Researcher: The target is the bacterial molybdopterin synthase sulfur carrier subunit.

Target sequence: MEITVKLFAMFRVGRFAAGTYKYREGITPADIAGELKIPEREVGIVLVNSRHAKLDHRLFEGDTLSLFPLVGGG

Starting minibinder sequence: GALKNPFVIVTDVVEDKDGDDAIVKATVYFTDDNGKPQKVDNVLAYAWRNGDNIEYAGEVRDPDTGKVKTLVYSVPASDQ

Predicted complex (target, then binder):
């Protein structure tokens, strides 16, 4: 299953800005964050296909995942 | 949950060291869960280019409920 992963701000540092990777079926943003050694506490916003999602959202073939650190807005 | 009918006016730009996205300060207008129009100033949000659009993501505290909602907003880059 191929997922495009985009990382924002300091999540990119020492990692990547964007890439397409193969994952097992049923993988979640939390699982991908774990593989990237991003603590869940540090994740502020999760988007799947440009829409708000939870860290436990099930991902599907061709999805785009975007992970943002806490920004402190509003 | 995501904001309903969001509209974003950028009021300042905070540069990101990575160069591909920015943190902006904005005024965010939206419709709350009761159908009431709301305005929140000084919202910090990420801004980035996605294809032909500029997209924004951030968190906004609903002034009536105190609950944090997610801003997701996209406009054509040609309109910026």
């Amino acid at each position: 299953m191929e997922i495009t992963v985009k990382l924002f701000a300091m999540f990119r540092v020492g990692r990547f800005a964007a890439g397409t990777y193969k994952y097992r079926e049923g993988i979640t943003p939390a699982d991908i964050a774990g593989e990237l050694k991003i603590p869940e506490r540090e994740v502020g916003i999760v988007l799947v296909n440009s829409r708000h999602a939870k860290l436990d959202h099930r991902l599907f073939e061709g999805d785009t995942l975007s992970l943002f650190p806490l920004v402190g807005g509003g | 949950g995501a904001l309903k009918n969001p509209f974003v006016i950028v009021t300042d730009v905070v540069e990101d060291k990575d160069g591909d996205d920015a943190i902006v300060k904005a005024t965010v207008y939206f419709t709350d869960d009761n159908g009431k129009p709301q305005k929140v100033d000084n919202v910090l949000a990420y801004a980035w280019r996605n294809g032909d659009n500029i997209e924004y993501a951030g968190e906004v505290r609903d002034p009536d409920t105190g609950k944090v909602k997610t801003l997701v907003y996209s406009v054509p880059a040609s309109d910026q």

Modeller: All structures and binding effects here are computational predictions, with no experimental measurements behind them.

Researcher: The first trial combines G1N and D21W in the binder. What happens?

Modeller: Predicted binding is essentially unchanged, so the starting design remains the current lead. Asp21, on binder strand 2, rests against the target's Phe8, hydrogen-bonds to its Ala9 backbone and forms a salt bridge with its Arg12. Tryptophan lies against Phe8 and Ala9 but loses both polar links, and binder Ala57 loses contact with target Phe68. Meanwhile, the new Asn1 gains a backbone hydrogen bond to target His52. Gains and losses may cancel.

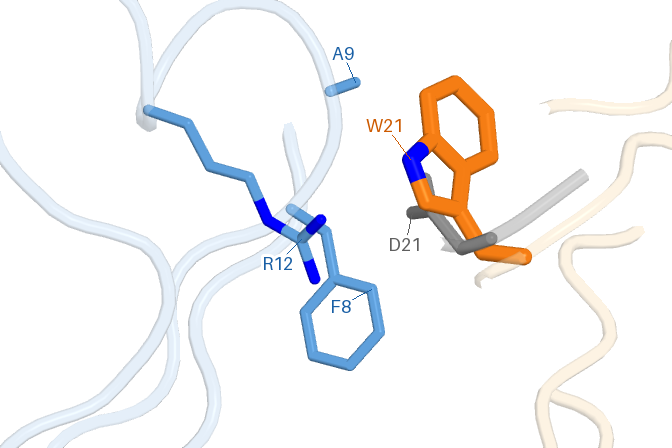
D21W is shown with the old side chain in gray, the new one in orange, and target Phe8, Ala9 and Arg12 in blue. The close-ups each come from a single predicted structure, whose polar contacts are dashed; a bond that most other predictions lack is treated as absent in the text.

Researcher: What about T70S, on strand 6?

Modeller: It is predicted to weaken binding greatly. Binder Thr70 both hydrogen-bonds to and presses against target His52, whereas the serine variant has no reliable placement on the target. Serine keeps the hydroxyl, so threonine's methyl group probably matters for packing or for orienting that hydroxyl.

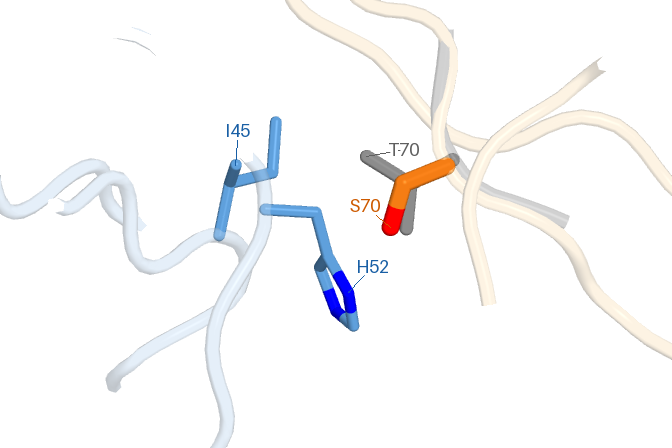
T70S is shown beside target Ile45 and His52.

Researcher: How do E15Y and R61K fare together?

Modeller: They underperform badly in silico, leaving the binding arrangement uncertain. Neither Glu15 on binder strand 1 nor Arg61 on strand 5 consistently touches the target, so the contacts don't explain this result.

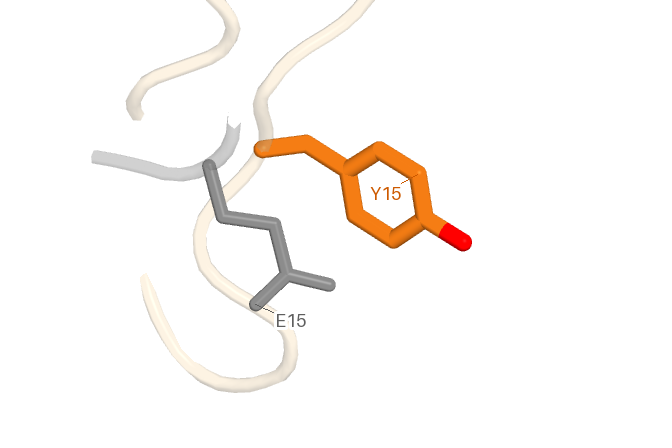
E15Y is overlaid on the earlier design's pose, with no target residue near enough to draw.

Researcher: And E55D with V60M, both on strand 5?

Modeller: The pair is computed to be about neutral, and the current lead stays. Binder Glu55 only grazes target Ser50, and the shorter aspartate gives up that marginal contact. Neither valine nor methionine at position 60 steadily engages the target, so little changes at the interface.

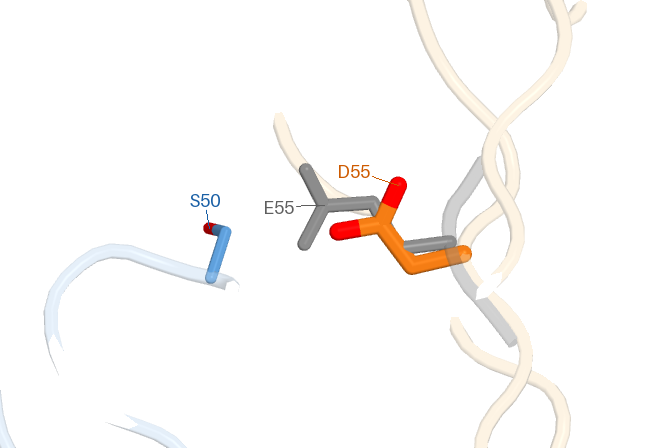
E55D is shown with target Ser50.

Researcher: What does V60D do at that same position?

Modeller: It is computed to be strongly unfavorable, and no dependable complex emerges. Binder Val60 has no lasting target contact to lose, so the explanation is an inference. Since methionine is tolerated alongside E55D, the site may need a nonpolar residue. Aspartate is charged and poorly suited to strands, and could disturb the binder's fold.

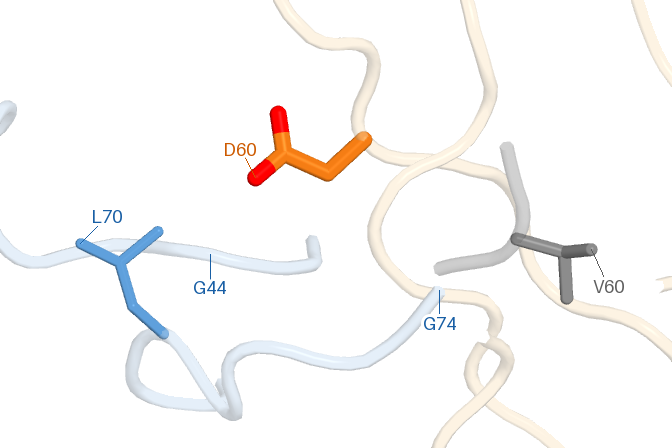
V60D is overlaid on the earlier design's pose, near target Gly44, Leu70 and Gly74.

Researcher: The next trial pairs G1Y with W48Y. How does it compare?

Modeller: It underperforms the current lead in silico. On binder strand 4, Trp48 lies against target Phe8, Leu47 and Phe68. The smaller tyrosine keeps both phenylalanines but loses Leu47, while the new Tyr1 merely brushes target His52 and Lys54. Elsewhere, binder Asn50 gains a hydrogen bond to target Ser50, and binder Asp21 loses its bond to the target's Ala9 backbone. Neither mutation can be blamed individually.

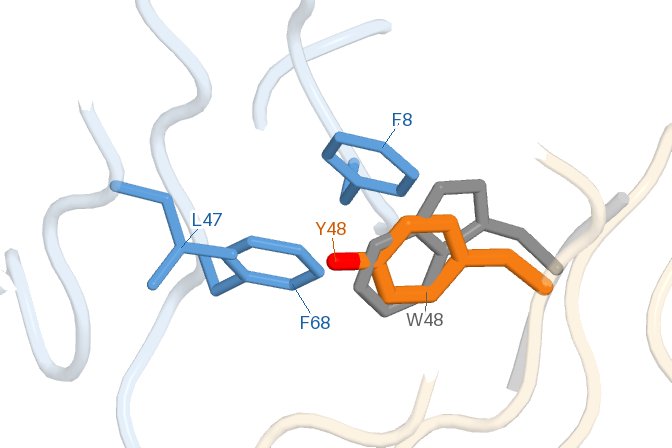
W48Y is shown among target Phe8, Leu47 and Phe68.

Researcher: What happens with D21V alone?

Modeller: This mutation is predicted to weaken binding, and the binder's position becomes uncertain. Valine's side chain cannot make aspartate's salt bridge to target Arg12 or its hydrogen bond to the Ala9 backbone. Tryptophan also lacks those links, but its broad ring, or the accompanying G1N, may compensate in a way that valine cannot.

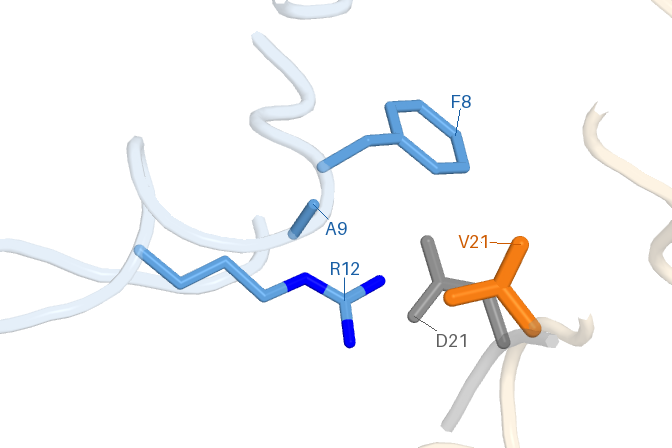
D21V is shown with target Phe8, Ala9 and Arg12.

Researcher: How about L44F and Y46L, on strand 4?

Modeller: Together they are predicted to weaken binding severely, with no well-defined complex. Binder Tyr46 nestles against target Ala9, Phe68 and Val71 and hydrogen-bonds to the backbone of target Pro69. Binder Leu44 only skims Val71. Leucine at 46 has neither the ring nor the hydroxyl, a plausible cause, although the bulkier residue at 44 could contribute.

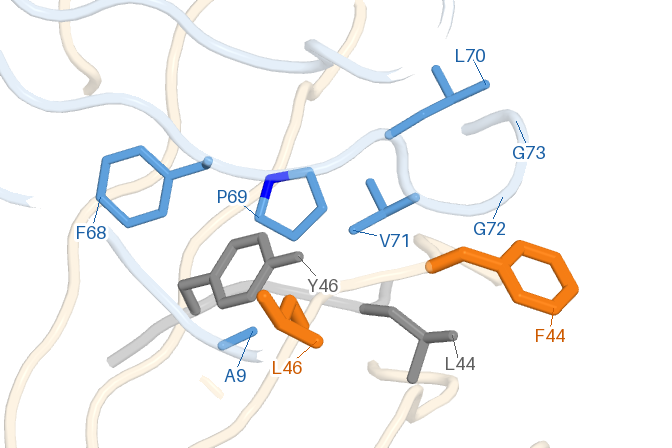
Y46L and L44F are shown with target Ala9 and the stretch from Phe68 to Gly73.

Researcher: What does A2E do, in the binder's N-terminal loop?

Modeller: It is predicted to strengthen binding, and this variant becomes the current lead. Alanine makes no sustained contact there. Glutamate lies along target Arg51 and His52, forming a salt bridge with the arginine and a hydrogen bond to the histidine's backbone. Its reach and negative charge appear to suit this target loop.

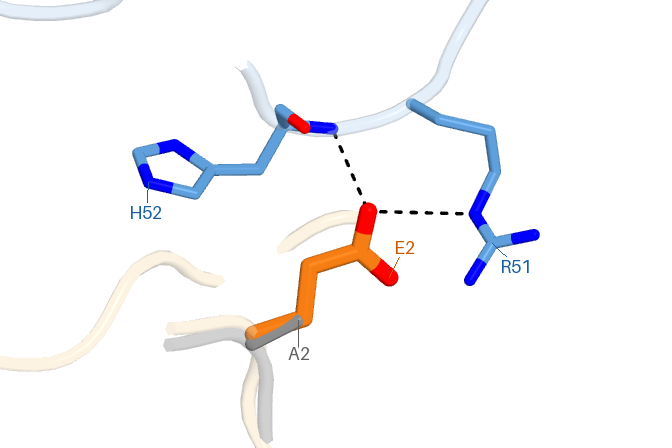
A2E is shown beside target Arg51 and His52.

Researcher: From that design, what comes of E2V with D20P?

Modeller: The combination is computed to be highly unfavorable, and the binder cannot be placed reliably. It removes the charges behind the salt bridges from binder Glu2 to target Arg51 and from binder Asp20 to target Arg12. Proline may also distort strand 2. The trial doesn't separate these effects.

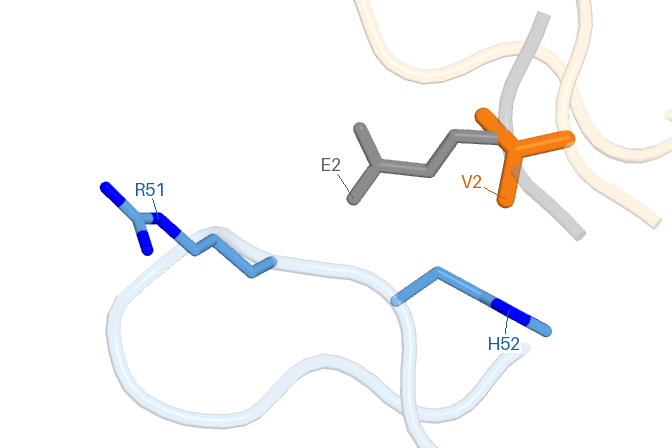
E2V is shown with target Arg51 and His52.

Researcher: And T70H?

Modeller: That variant underperforms by a wide margin in silico, with no clear binding mode. Histidine can form hydrogen bonds, but its ring probably cannot reproduce threonine's fit against target His52. With both a smaller and a larger polar replacement disfavored, the site seems to need threonine's particular shape.

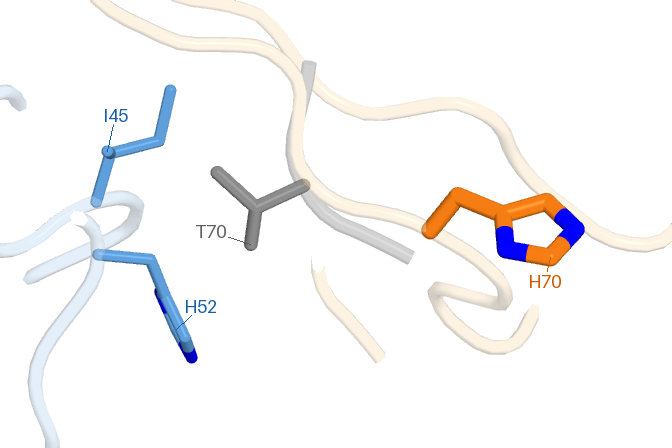
T70H is overlaid on the earlier design's pose, beside target Ile45 and His52.

Researcher: What is the effect of E2L by itself?

Modeller: It is predicted to weaken binding sharply, leaving the complex unresolved. Leucine offers packing surface, but its side chain cannot pair with target Arg51 or hydrogen-bond to the target's His52 backbone. This suggests that glutamate's benefit comes from its carboxylate more than its bulk.

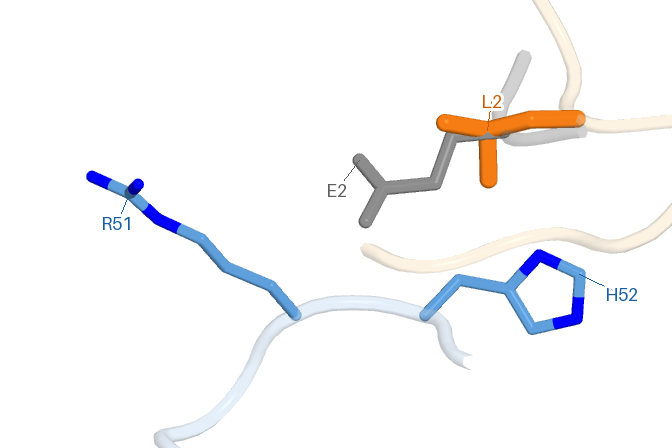
E2L is shown next to target Arg51 and His52.

Researcher: How does E2F do when paired with L44P?

Modeller: In silico, the pair greatly underperforms and yields no trustworthy arrangement. Phenylalanine likewise removes the carboxylate that engages target Arg51 and His52. Binder Leu44 sits against target Val71 in the current lead, and proline could disrupt both that contact and the backbone hydrogen bonding of strand 4. Either mutation might be responsible.

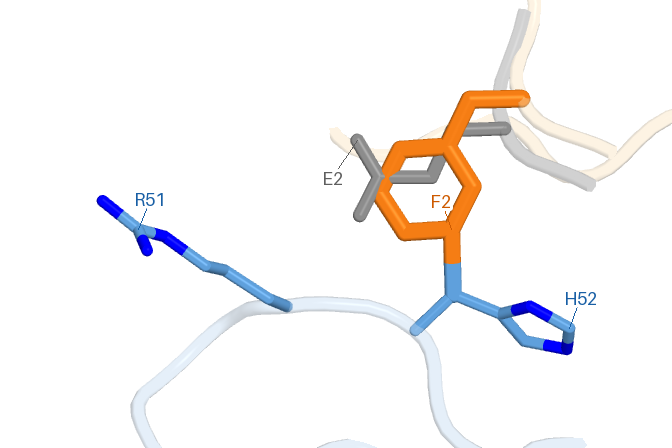
E2F is shown alongside target Arg51 and His52.

Researcher: What about E59L, on strand 5?

Modeller: It outperforms in silico and joins A2E in the current lead. Binder Glu59 makes only glancing contact with target Gly44, Ile45 and Gly74, whereas leucine settles against Ile45. A hydrocarbon side chain probably matches that nonpolar surface better than a carboxylate, which is costly to shield from water.

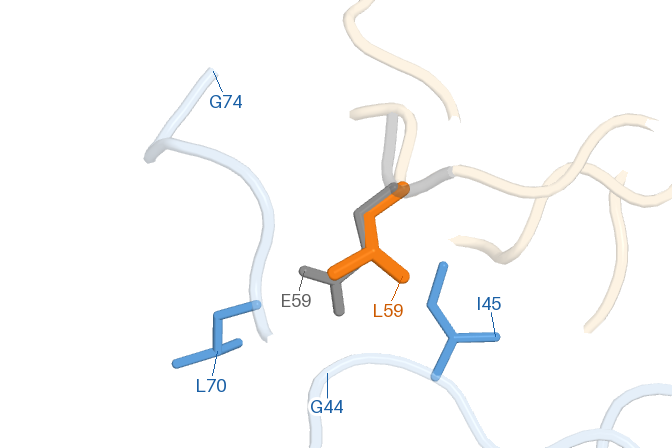
E59L is shown with target Gly44, Ile45, Leu70 and Gly74.

Researcher: On the same strand, what does A57Y do?

Modeller: The mutation is computed to be very unfavorable, with no convincing fit to the target. Binder Ala57 already tucks its methyl group against target Ile45 and Phe68. There is probably too little room for a tyrosine ring, which would push the surfaces apart.

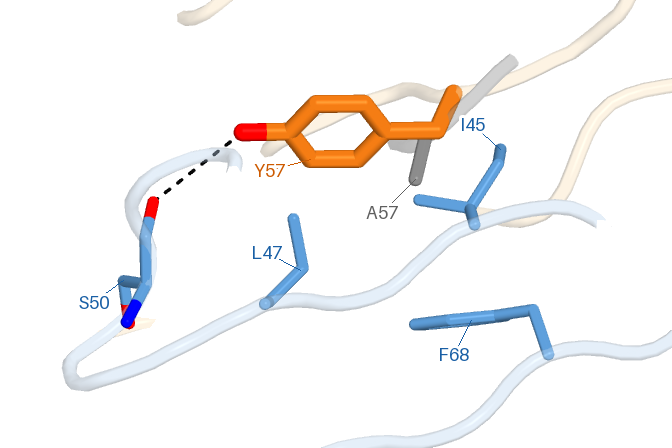
A57Y is shown among target Ile45, Leu47, Ser50 and Phe68.

Researcher: And L44Q together with G58F?

Modeller: They are predicted to weaken binding substantially, and where the binder sits becomes unclear. Glutamine puts a polar group where binder Leu44 meets the nonpolar target Val71. On binder strand 5, Gly58 lightly touches target Ile45, and phenylalanine could crowd either the interface or the binder itself. Both explanations remain possible.

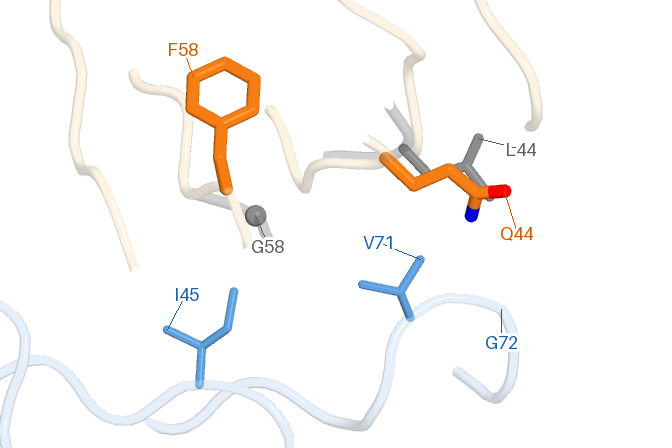
L44Q and G58F are shown with target Ile45, Val71 and Gly72.

Researcher: What happens with D20H and V72M?

Modeller: This variant underperforms heavily in silico. Binder His20 rests against target Arg12 but lacks aspartate's salt bridge. On strand 6, Val72 only brushes target Leu47, Ser50 and His52, while methionine makes fuller contact with Leu47. Binder Ala57 also loses contact with target Ile45. The missing charge pair may outweigh the added packing, though neither mutation is tested alone.

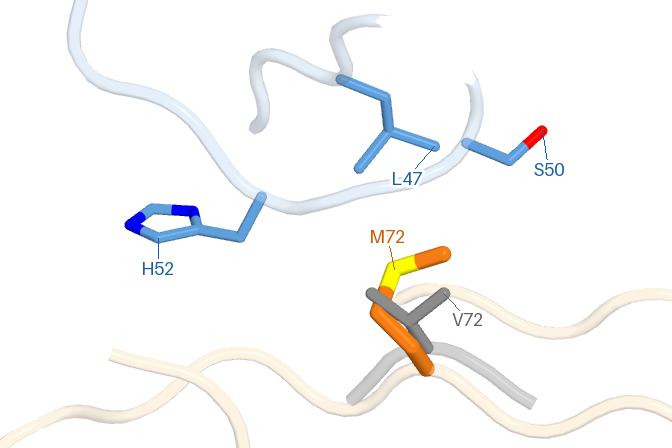
V72M is shown beside target Leu47, Ser50 and His52.

Researcher: How does K39R with W48Y compare?

Modeller: The pair is computed to be favorable, and both mutations enter the current lead. Position 39, on binder strand 3, has no persistent target contact as lysine or arginine. Tyr48 again keeps target Phe8 and Phe68 and gives up Leu47, but binder Val72 now leans against Leu47. Binder Asn50 and Glu55 both gain hydrogen bonds to target Ser50. In exchange, binder Asp21 loses its bond to the target's Ala9 backbone, and binder Ala57 loses target Ile45.

The new contacts may more than repay those losses. Still, W48Y underperforms in silico with G1Y in the starting design, so its value may depend on context, and neither mutation earns the credit alone.

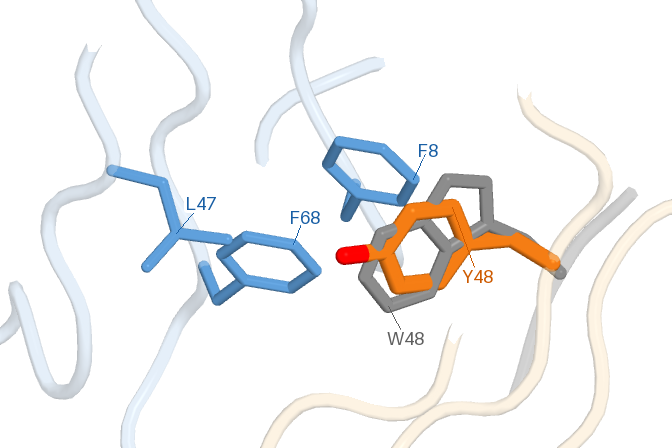
W48Y is shown with target Phe8, Leu47 and Phe68.

Researcher: Which design is best overall?

Modeller: The one carrying A2E, K39R, W48Y and E59L. It far outperforms the starting design in silico, and its interface is predicted with confidence.

Its sequence is: GELKNPFVIVTDVVEDKDGDDAIVKATVYFTDDNGKPQRVDNVLAYAYRNGDNIEYAGLVRDPDTGKVKTLVYSVPASDQ

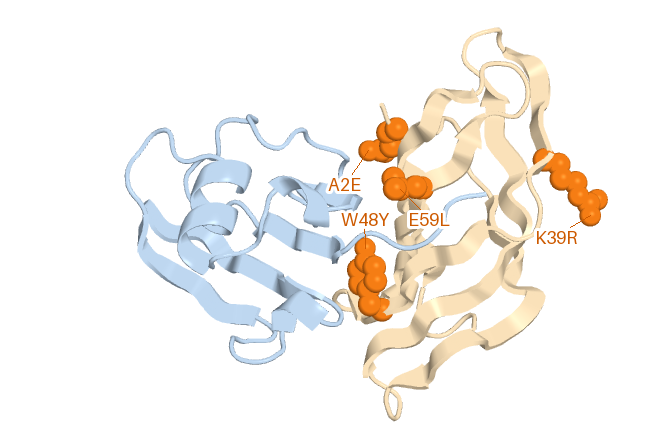
The whole final complex shows the target in pale blue and the binder in pale orange, with side chains that differ from the start as orange spheres.

Researcher: So what does this target want from a binder?

Modeller: The predictions favor a sheet that fits closely over the target's nonpolar surface. Binder Tyr46 covers target Ala9, Phe68 and Val71 while hydrogen-bonding to the Pro69 backbone, and an aromatic residue at binder position 48 meets target Phe8 and Phe68. Position 57 is best kept small, as alanine. Aliphatic side chains complete the patch, with binder Leu59 on target Ile45, binder Ile23 and Leu44 on target Val71, and binder Val72 on target Leu47.

Around that patch, the predictions favor specific polar partners. Binder Glu2 pairs with target Arg51, and aspartates at binder positions 20 and 21 suit target Arg12, with Asp21 making the salt bridge in the final design. Binder Thr70 fits target His52, while binder Asn50 and Glu55 hydrogen-bond to target Ser50.

They disfavor hydrophobic replacements for binder Glu2, valine at 21, tyrosine at 57, aspartate at 60, and serine or histidine at 70. Prolines in the strands and replacements for binder Asp20, Leu44 or Tyr46 also look risky, although that evidence comes only from paired mutations.